Target, an N-terminal phage integrase SAM-like domain-containing protein from Bacillota: MSNKKRVLASQDILRYGRSEDPFDHMPSLEEWLLYFLEHFVRLSAKPNTYASFRSYICSHICPLLGDYPLNDITESILQAYVNIKYERGRLDGRGGLGVKTLKEHIMVLKLSFKRAIQLGIGSYDPC

Starting design, an 81-residue minibinder: DDDDDDDDVLAVLRERLNPEEREALARFRRLDPQLFRDSIALLRVAMRQGDPPNMDRARGRLLAAVRRRLEREDRRRRAAQ

Here is the predicted structure of the unmutated complex.
């Protein structure tokens, strides 16, 4: 059973037309996040914020989740991502990422899914 | 415990790989053991959400992760030459 968010996303697409969707296929999470980074974050965020988002996306999120189609990212997949990174997420191998950093990863994903729905990309918000 | 969980998913997916893909997987594991473990753990969660599990999709995701990591390493080695 689809939830209310899917119905709302469909309505938004109809209201705003279809030319806003830049993809001719269902993008992978990586394809979408890189588009989001370069076309929205780079243009609107301070350089330090852009650099942080780019780091979270390229060094943590995409190596693990980037090959998943956007619509396949579920709440359970995101919880598994958080659990993995909390336990062993540091790139130097010395333990897990802190809760504050993980909340920032999830915030980046939430912002990106909200924007994807606004553009008519995908039909589900797992956040 | 750790052996059983990782072995089950890895064993099933390995059977669906050709020899070149198995070699690439072994290289990925040697290059980045942490990403390898994390990728398998995530695939286990993704597979359990399907009923029945979609093994072709899981295989494709594993191979994509392998390619991404190996291509990054190959670019790094060329840049260092």
């Amino acid at each position: 059973m689809s939830n209310k968010k899917r119905v709302l996303a469909s309505q938004d697409i109809l209201r705003y037309g279809r030319s806003e969707d830049p993809f001719d296929h269902m993008p992978s999470l990586e394809e979408w996040l890189l588009y989001f980074l370069e076309h929205f974050v780079r243009l609107s965020a301070k350089p330090n914020t852009y650099a942080s988002f780019r780091s979270y996306i390229c060094s943590h999120i995409c190596p693990l989740l980037g090959d998943y189609p956007l619509n396949d990212i579920t709440e359970s997949i995101l919880q598994a991502y958080v659990n993995i990174k909390y336990e062993r997420g540091r790139l130097d191998g010395r333990g897990g990422l802190g809760v504050k950093t993980l909340k920032e990863h999830i915030m980046v994903l939430k912002l990106s899914f909200k924007r994807a729905i606004q553009l008519g990309i995908g039909s589900y918000d797992p956040c | 415990d750790d052996d059983d969980d990782d072995d089950d998913v890895l064993a099933v997916l390995r059977e669906r790989l050709n020899p070149e893909e198995r070699e690439a997987l072994a290289r990925f594991r040697r290059l980045d053991p942490q990403l390898f473990r994390d990728s398998i753990a995530l695939l286990r969660v993704a597979m359990r959400q399907g009923d029945p599990p979609n093994m072709d999709r899981a295989r494709g995701r594993l191979l994509a992760a392998v390619r991404r990591r190996l291509e990054r390493e190959d670019r790094r080695r060329r840049a260092a030459q």

The site on the target was a largely helical surface, with nonpolar side chains (Leu64, Leu65, Tyr68, Ile77, Ala80, Ile84) alongside polar and charged ones (Glu30, Asp67, Asp72, Thr74, Ser76, Arg88). The binder met it with its third and fourth helices. Nothing was measured in a laboratory: both the structures and the outcomes were computed. Each candidate was built on and compared with the reference, the best design up to that point.

The first candidate, L35P+L42K+Q49N, altered helix 3, where binder Leu35 had touched target Pro63 and Leu64, binder Leu42 had filled the nonpolar patch, and binder Gln49 had hydrogen-bonded to target Thr74 and Ser76. Its predicted binding outlook was strongly negative. The binder could not be placed reliably on the target. A proline within a helix and a charge among nonpolar residues were both plausible causes.

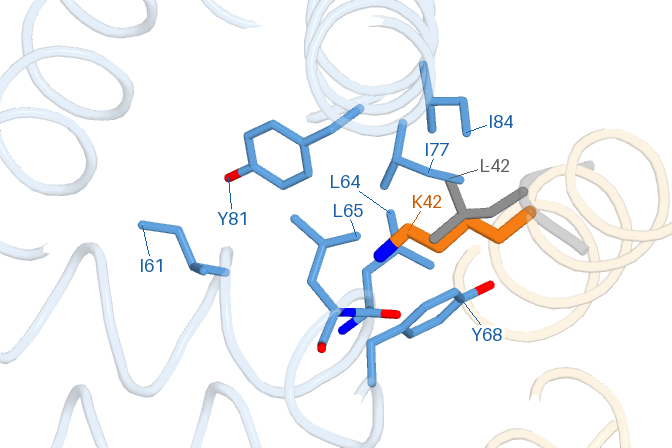
L42K is overlaid on the earlier pose, with the old side chain gray, the new one orange, and target residues including Leu64, Tyr68 and Ile77 blue. Each close-up shows one of several predicted models, with close polar atoms joined by dashes; the text goes by what most predictions agree on, which may be fewer bonds.

R37Y+R57Y replaced two binder arginines, one on helix 3 near the like-charged target Arg88 and one on helix 4 salt-bridged to target Asp72. This candidate outperformed the reference in predicted binding and replaced it. Binder Tyr37 rested against target Arg88, while binder Tyr57 both packed against and hydrogen-bonded to target Asp72. Either relief of repulsion or a closer fit at the aspartate could have helped.

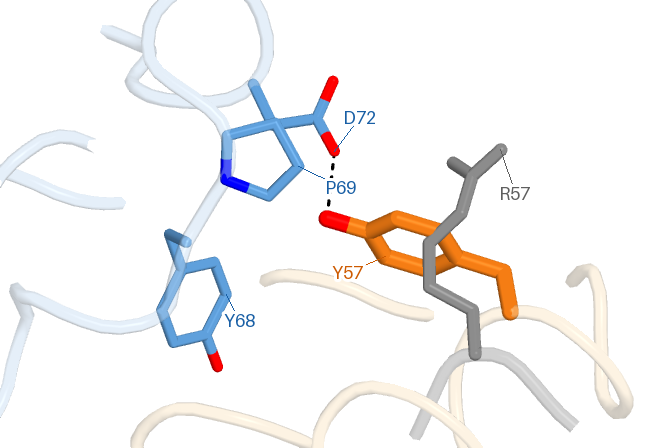
R57Y is shown with target Tyr68, Pro69 and Asp72.

A41T+Y57E changed binder Ala41, which had grazed target Ile84 from helix 3, and the new tyrosine facing target Asp72. The pair was predicted to impair binding severely. Binder Thr41 reached target Ile84 and Arg88, but binder Glu57 held no stable contact. Losing the ring and placing a negative charge near an aspartate probably outweighed anything the threonine added.

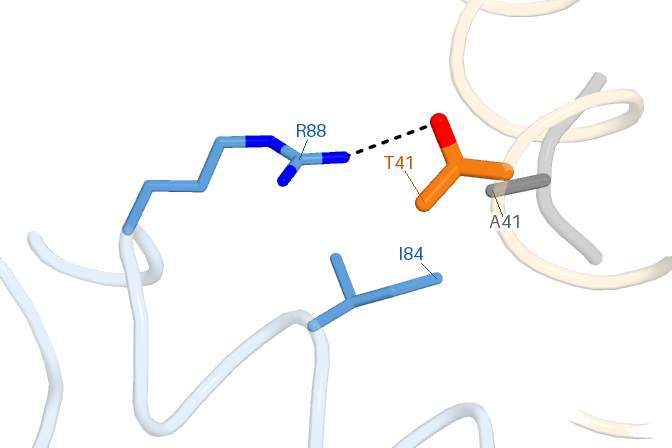
A41T is shown with target Ile84 and Arg88.

L42F+Y57R enlarged the binder leucine lying against target Leu64, Leu65, Tyr68 and Ile77, and removed the tyrosine bonded to target Asp72. Modelled binding afterwards was greatly reduced. Binder Phe42 shifted its contacts toward target Ala80, Tyr81 and Ile84, its neighbours left target Leu64, and binder Arg57 found no lasting partner. The bulkier side chain may have displaced helix 3.

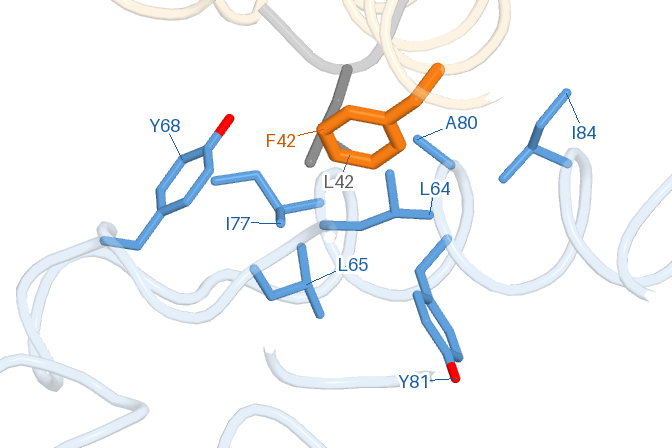
L42F appears among target residues including Leu65, Tyr68, Tyr81 and Ile84.

L35Q+R68I replaced binder Leu35, which lay on target Leu64, and binder Arg68 of helix 4, which paired with target Glu30 and touched target Cys62 and Asp67. The variant's computed affinity was lower than that of the reference. Binder Gln35 hydrogen-bonded to the backbone of target Pro63, and binder Ile68 kept only target Asp67. The new bond apparently did not repay the lost packing and salt bridge.

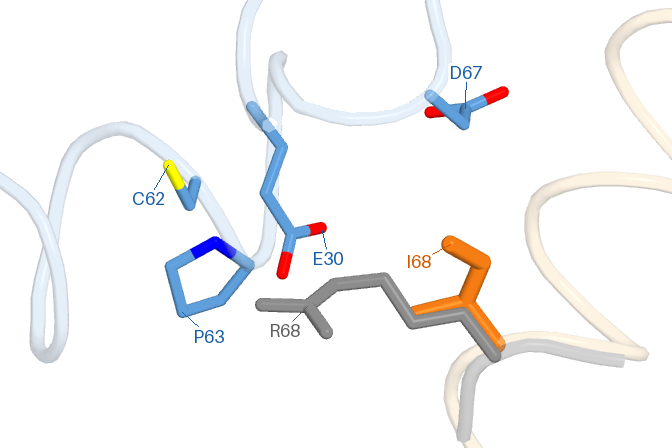
R68I is shown with target Glu30, Cys62, Pro63 and Asp67.

D7A+A41T+A64I involved binder Asp7 on helix 1, which had no stable target contact, and the binder alanines beside target Ile84 and, on helix 4, target Asp67. The predicted outlook was positive, and all three swaps were carried forward. Binder Thr41 packed against target Ile84 and hydrogen-bonded to target Arg88, while the other two positions gained no partner. Threonine's methyl and hydroxyl groups suited this mixed surface, although its contribution was not isolated.

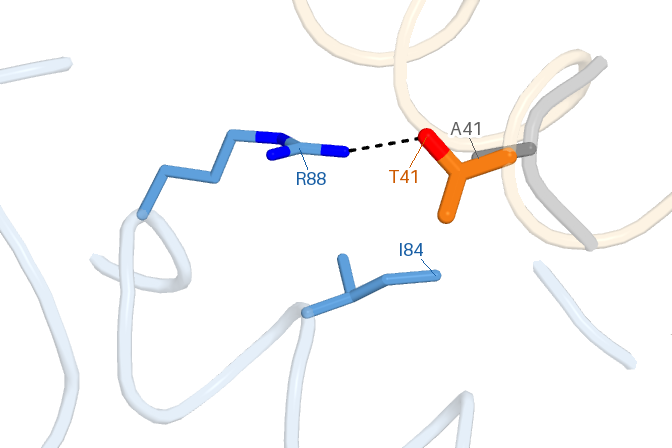
A41T appears beside target Ile84 and Arg88.

S39D+Y57P+R72T changed binder Ser39 (helix 3) and Arg72 (helix 4), which brushed target Leu64 and Pro63 respectively, and the tyrosine bonded to target Asp72. This candidate fell far below the reference in modelled binding. Binder Pro57 and Thr72 made no lasting contact, and binder Thr41 lost its bond to target Arg88. Proline may have distorted helix 4, and binder Asp39 put a charge beside a target leucine.

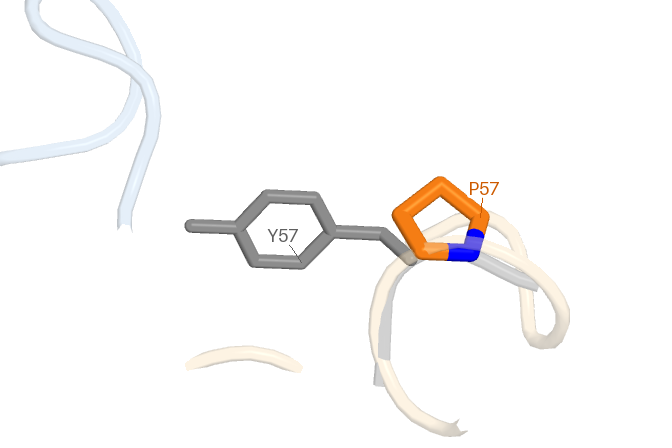
Y57P is shown with the old binder overlaid on the new pose and no target residue near enough to draw.

Y57A+R68Y removed the binder's hydrogen bond to target Asp72 and its salt bridge to target Glu30. The pair made little difference to predicted binding, and the reference was kept. Binder Ala57 lost touch with the target, but binder Tyr68 hydrogen-bonded to target Glu30 and lay across target Cys62, Gly66 and Asp67. Gains there and around binder Leu42 may have offset the loss.

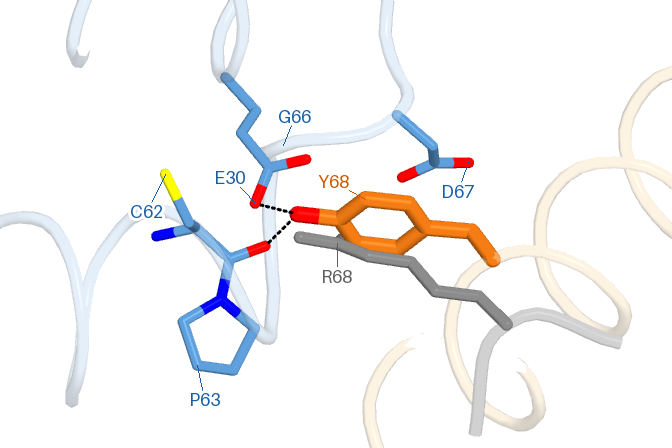
R68Y is shown with target residues including Glu30, Cys62, Gly66 and Asp67.

Y37R+A46V altered two lightly engaged helix 3 residues, binder Tyr37 near target Arg88 and binder Ala46 near target Tyr68 and Ile77. Computed binding improved, and this candidate became the reference. Binder Val46 packed against both of those nonpolar neighbours, plausibly filling space that alanine had left. Binder Arg37 lay against target Arg88 despite their like charges, suggesting that repulsion there was tolerable.

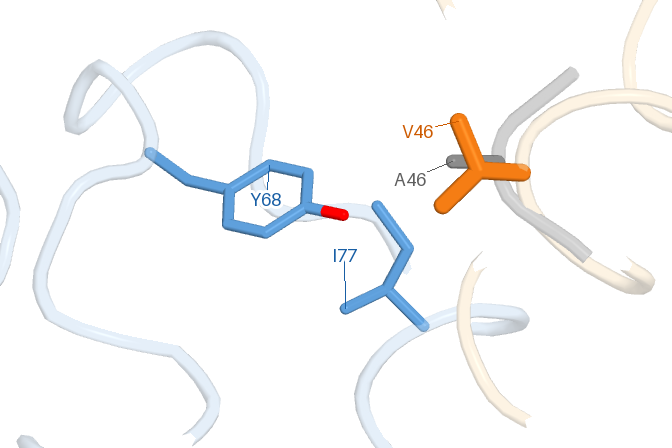
A46V is shown with target Tyr68 and Ile77.

Y57W+I64V enlarged the binder ring at target Asp72 and shortened the side chain on target Asp67. The variant's predicted affinity was far lower. Binder Trp57 touched target Tyr68 instead of the aspartate, while binder Val64 kept its partner. An aromatic ring alone seemed a poor substitute for tyrosine's shape and hydroxyl, though the smaller valine may also have mattered.

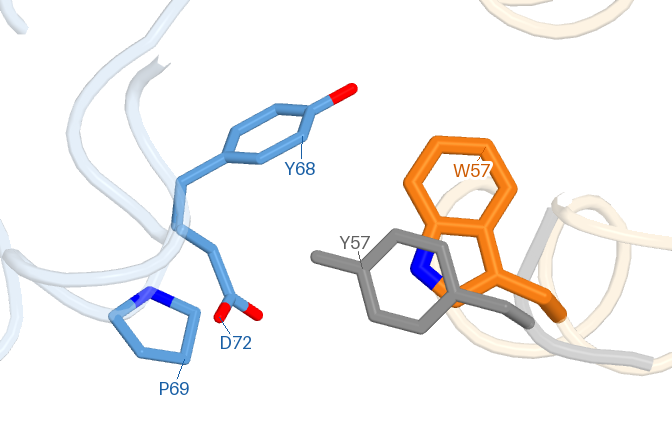
Y57W is shown with target Tyr68, Pro69 and Asp72.

V45N+Y57K replaced binder Val45, which sat on target Ser76 and Ala80 from helix 3, and the tyrosine at target Asp72. The modelled outlook was strongly negative. Binder Lys57 formed a salt bridge with that aspartate, but binder Asn45 retained only target Ala80, and binder Val46 left target Ile77. Charge pairing apparently could not make up for the lost packing.

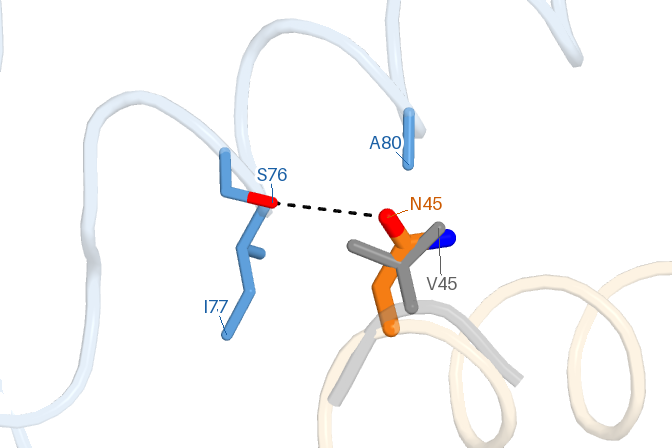
V45N is shown with target Ser76, Ile77 and Ala80.

I64H+R68E changed the binder isoleucine on target Asp67 and the arginine paired with target Glu30. This candidate underperformed the reference in predicted binding. Binder His64 still touched the aspartate, whereas binder Glu68 sat close to the target glutamate. Turning an attraction into a repulsion was the likeliest cause.

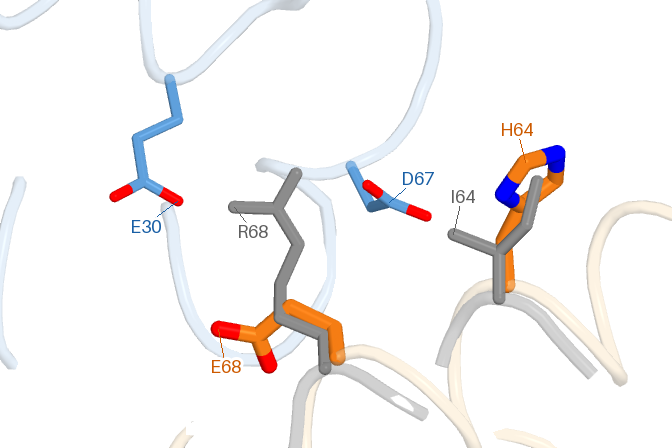
R68E and I64H are shown with target Glu30 and Asp67.

Q34F+L35V+V45D altered helix 3, where binder Gln34 grazed target Arg88, binder Leu35 met target Leu64, and binder Val45 met target Ser76 and Ala80. The combination was predicted to impair binding. The new residues touched target Gly93, Pro63 and Ala80 respectively, and binder Gln49 lost its hold on target Thr74 and Ile77. A carboxylate against a nonpolar surface may have unsettled that end of the helix.

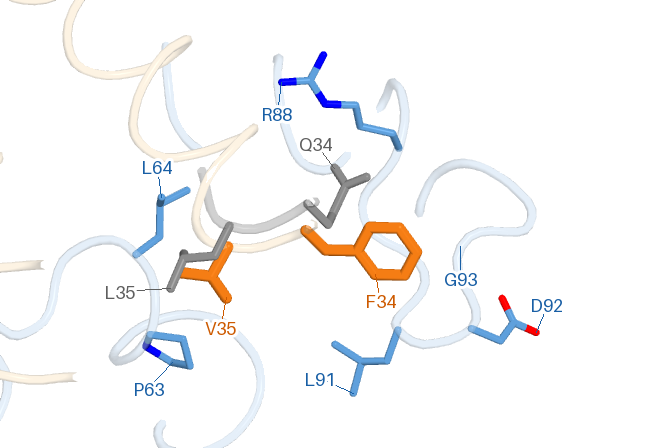
Q34F and L35V appear with target residues including Pro63, Leu64, Arg88 and Gly93.

R61K+I64Y changed binder Arg61 on helix 4, which bonded to the backbone of target Asp67 and lay on target Tyr68, and binder Ile64, which touched the same aspartate. Modelled binding afterwards was sharply reduced. Both new residues kept those contacts, and binder Lys61 even added a salt bridge to target Asp67, so the contacts did not explain the result.

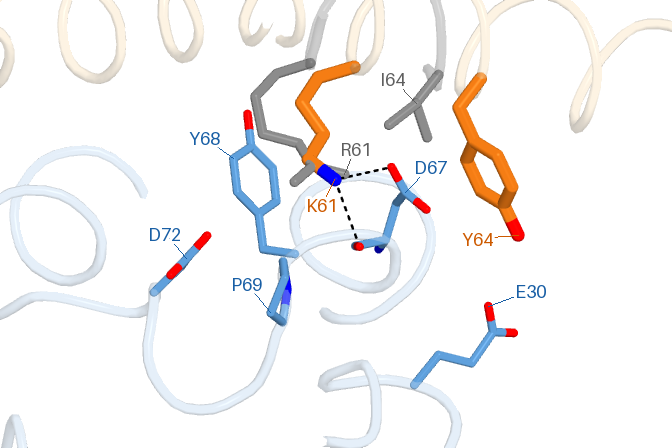
R61K and I64Y appear with target residues including Asp67, Tyr68 and Pro69.

Q49K+Y57R replaced binder Gln49, which engaged target Thr74 and Ile77, and binder Tyr57 at target Asp72. The variant's expected affinity was far below that of the reference. Binder Lys49 only skimmed target Asp72 and Thr74, and binder Arg57 had no stable partner. Positive charge near an acidic residue seemed not to replace well-placed hydrogen bonds.

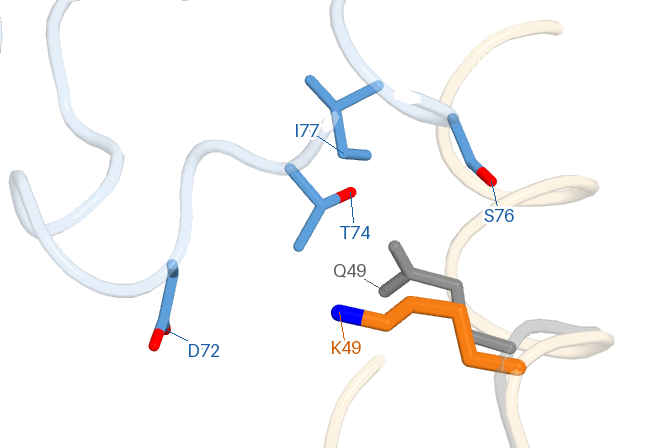
Q49K is shown with target Asp72, Thr74, Ser76 and Ile77.

L42N+R61H changed the binder leucine on target Leu64, Leu65 and Tyr68, and the arginine bonded to the backbone of target Asp67. The predicted outlook was negative. Binder Asn42 hydrogen-bonded to target Tyr68 but lost target Leu65, and binder His61 packed without forming the backbone bond. A polar group in the nonpolar patch and histidine's shorter reach could each have contributed.

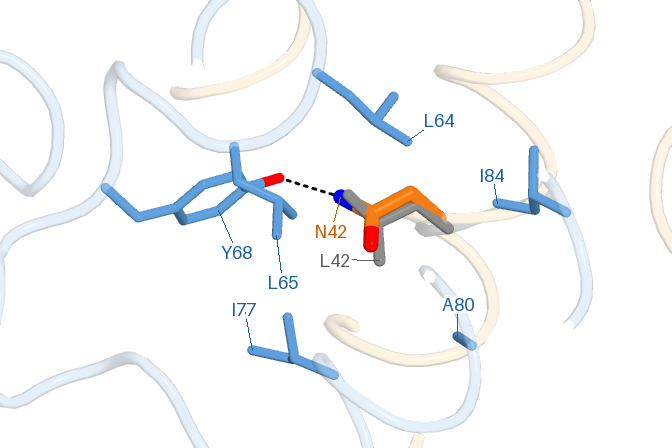
L42N appears among target residues including Leu64, Leu65 and Tyr68.

R37V+R61L replaced the binder arginine on target Arg88 and the one spanning target Asp67 and Tyr68. This candidate trailed the reference in computed binding. Binder Val37 scarcely reached its partner, and binder Leu61 kept only target Tyr68. Leucine's side chain could not donate the hydrogen bond to the target backbone, which may have accounted for part of the decline.

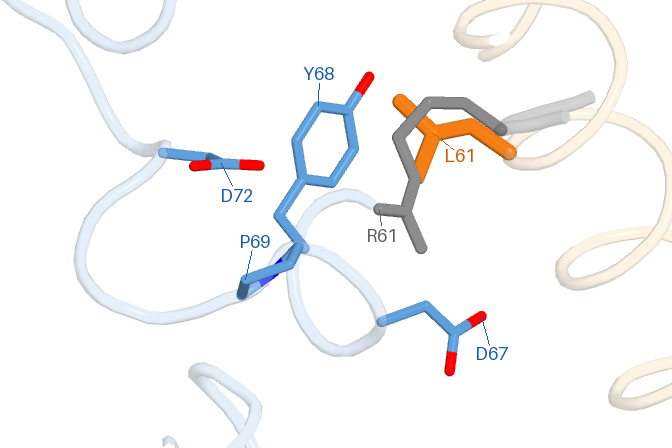
R61L is shown with target Asp67, Tyr68, Pro69 and Asp72.

Q49V+I64E changed the binder glutamine at target Thr74 and Ile77 and the isoleucine on target Asp67. The pair was predicted to weaken binding. Binder Val49 merely brushed target Ser76, and binder Glu64 stayed against the aspartate. The missing hydrogen bond and the meeting of acidic side chains were both plausible costs.

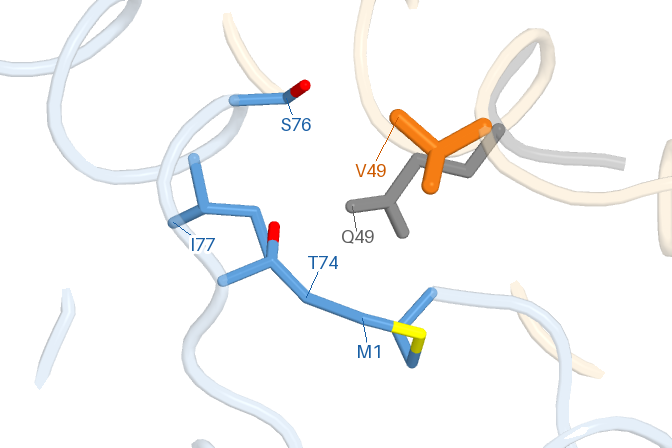
Q49V appears with target residues including Thr74, Ser76 and Ile77.

Q49P+Y57R replaced the binder residues hydrogen-bonded to target Thr74 and Asp72. Modelled binding afterwards was greatly reduced. Binder Pro49 held no contact, binder Arg57 hardly reached the aspartate, and binder Val45 and Val46 left target Ala80 and Ile77 respectively. Beyond the lost bonds, proline may have deformed helix 3.

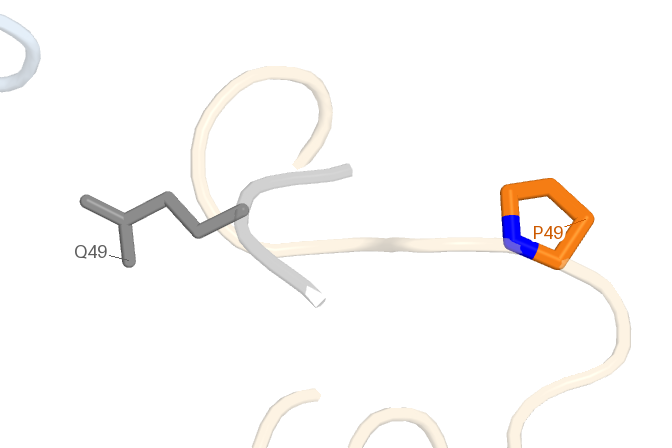
Q49P is shown with the old binder overlaid on the new pose and no target residue within drawing range.

The best design overall was the reference established by Y37R+A46V: DDDDDDADVLAVLRERLNPEEREALARFRRLDPQLFRDSITLLRVVMRQGDPPNMDYARGRLLIAVRRRLEREDRRRRAAQ

It differed from the start by D7A+A41T+A46V+R57Y+A64I, since binder position 37 had returned to arginine. Its predicted binding was far better than that of the starting design, and its interface was modelled with confidence.

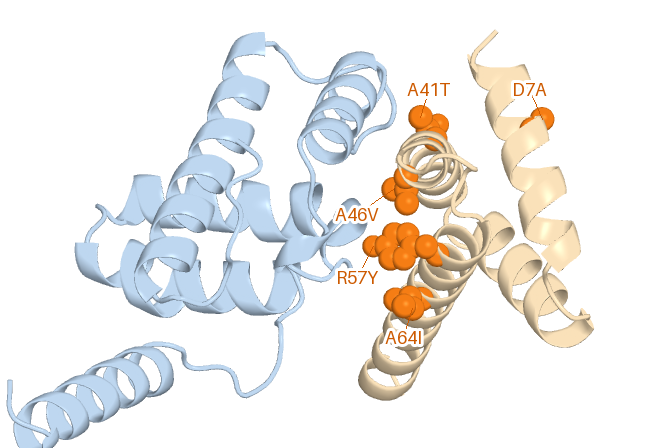
The final complex is shown with the target pale blue, the binder pale orange, and the side chains that differ from the start as orange spheres.

Taken together, the predictions favored a binder that covered the target's nonpolar patch with medium-sized aliphatic side chains from helix 3. Binder Leu35 and Leu42 lay over the region of target Leu64, Leu65 and Tyr68, and binder Val45 and Val46 extended the cover to target Ala80 and Ile77. Polar partners bordered this core: binder Asp38, which was never varied, and Thr41 engaged target Arg88, while binder Gln49 bonded to target Thr74.

On helix 4, the predictions favored tyrosine at binder position 57 for target Asp72, arginine at 61 for the backbone of target Asp67, and isoleucine at 64 against that same residue. Binder position 68 suited a partner for target Glu30, either arginine or possibly tyrosine. Every candidate that gave up binder Tyr57 fared far worse except Y57A+R68Y, so that residue appeared valuable but not indispensable.

The predictions disfavored proline in either interface helix, polar or charged residues at binder positions 42 and 45, phenylalanine at 42, replacement of binder Gln49, and acidic side chains facing target Glu30, Asp67 or Asp72. Because the swaps always came in combination, these preferences for individual positions remained inferences.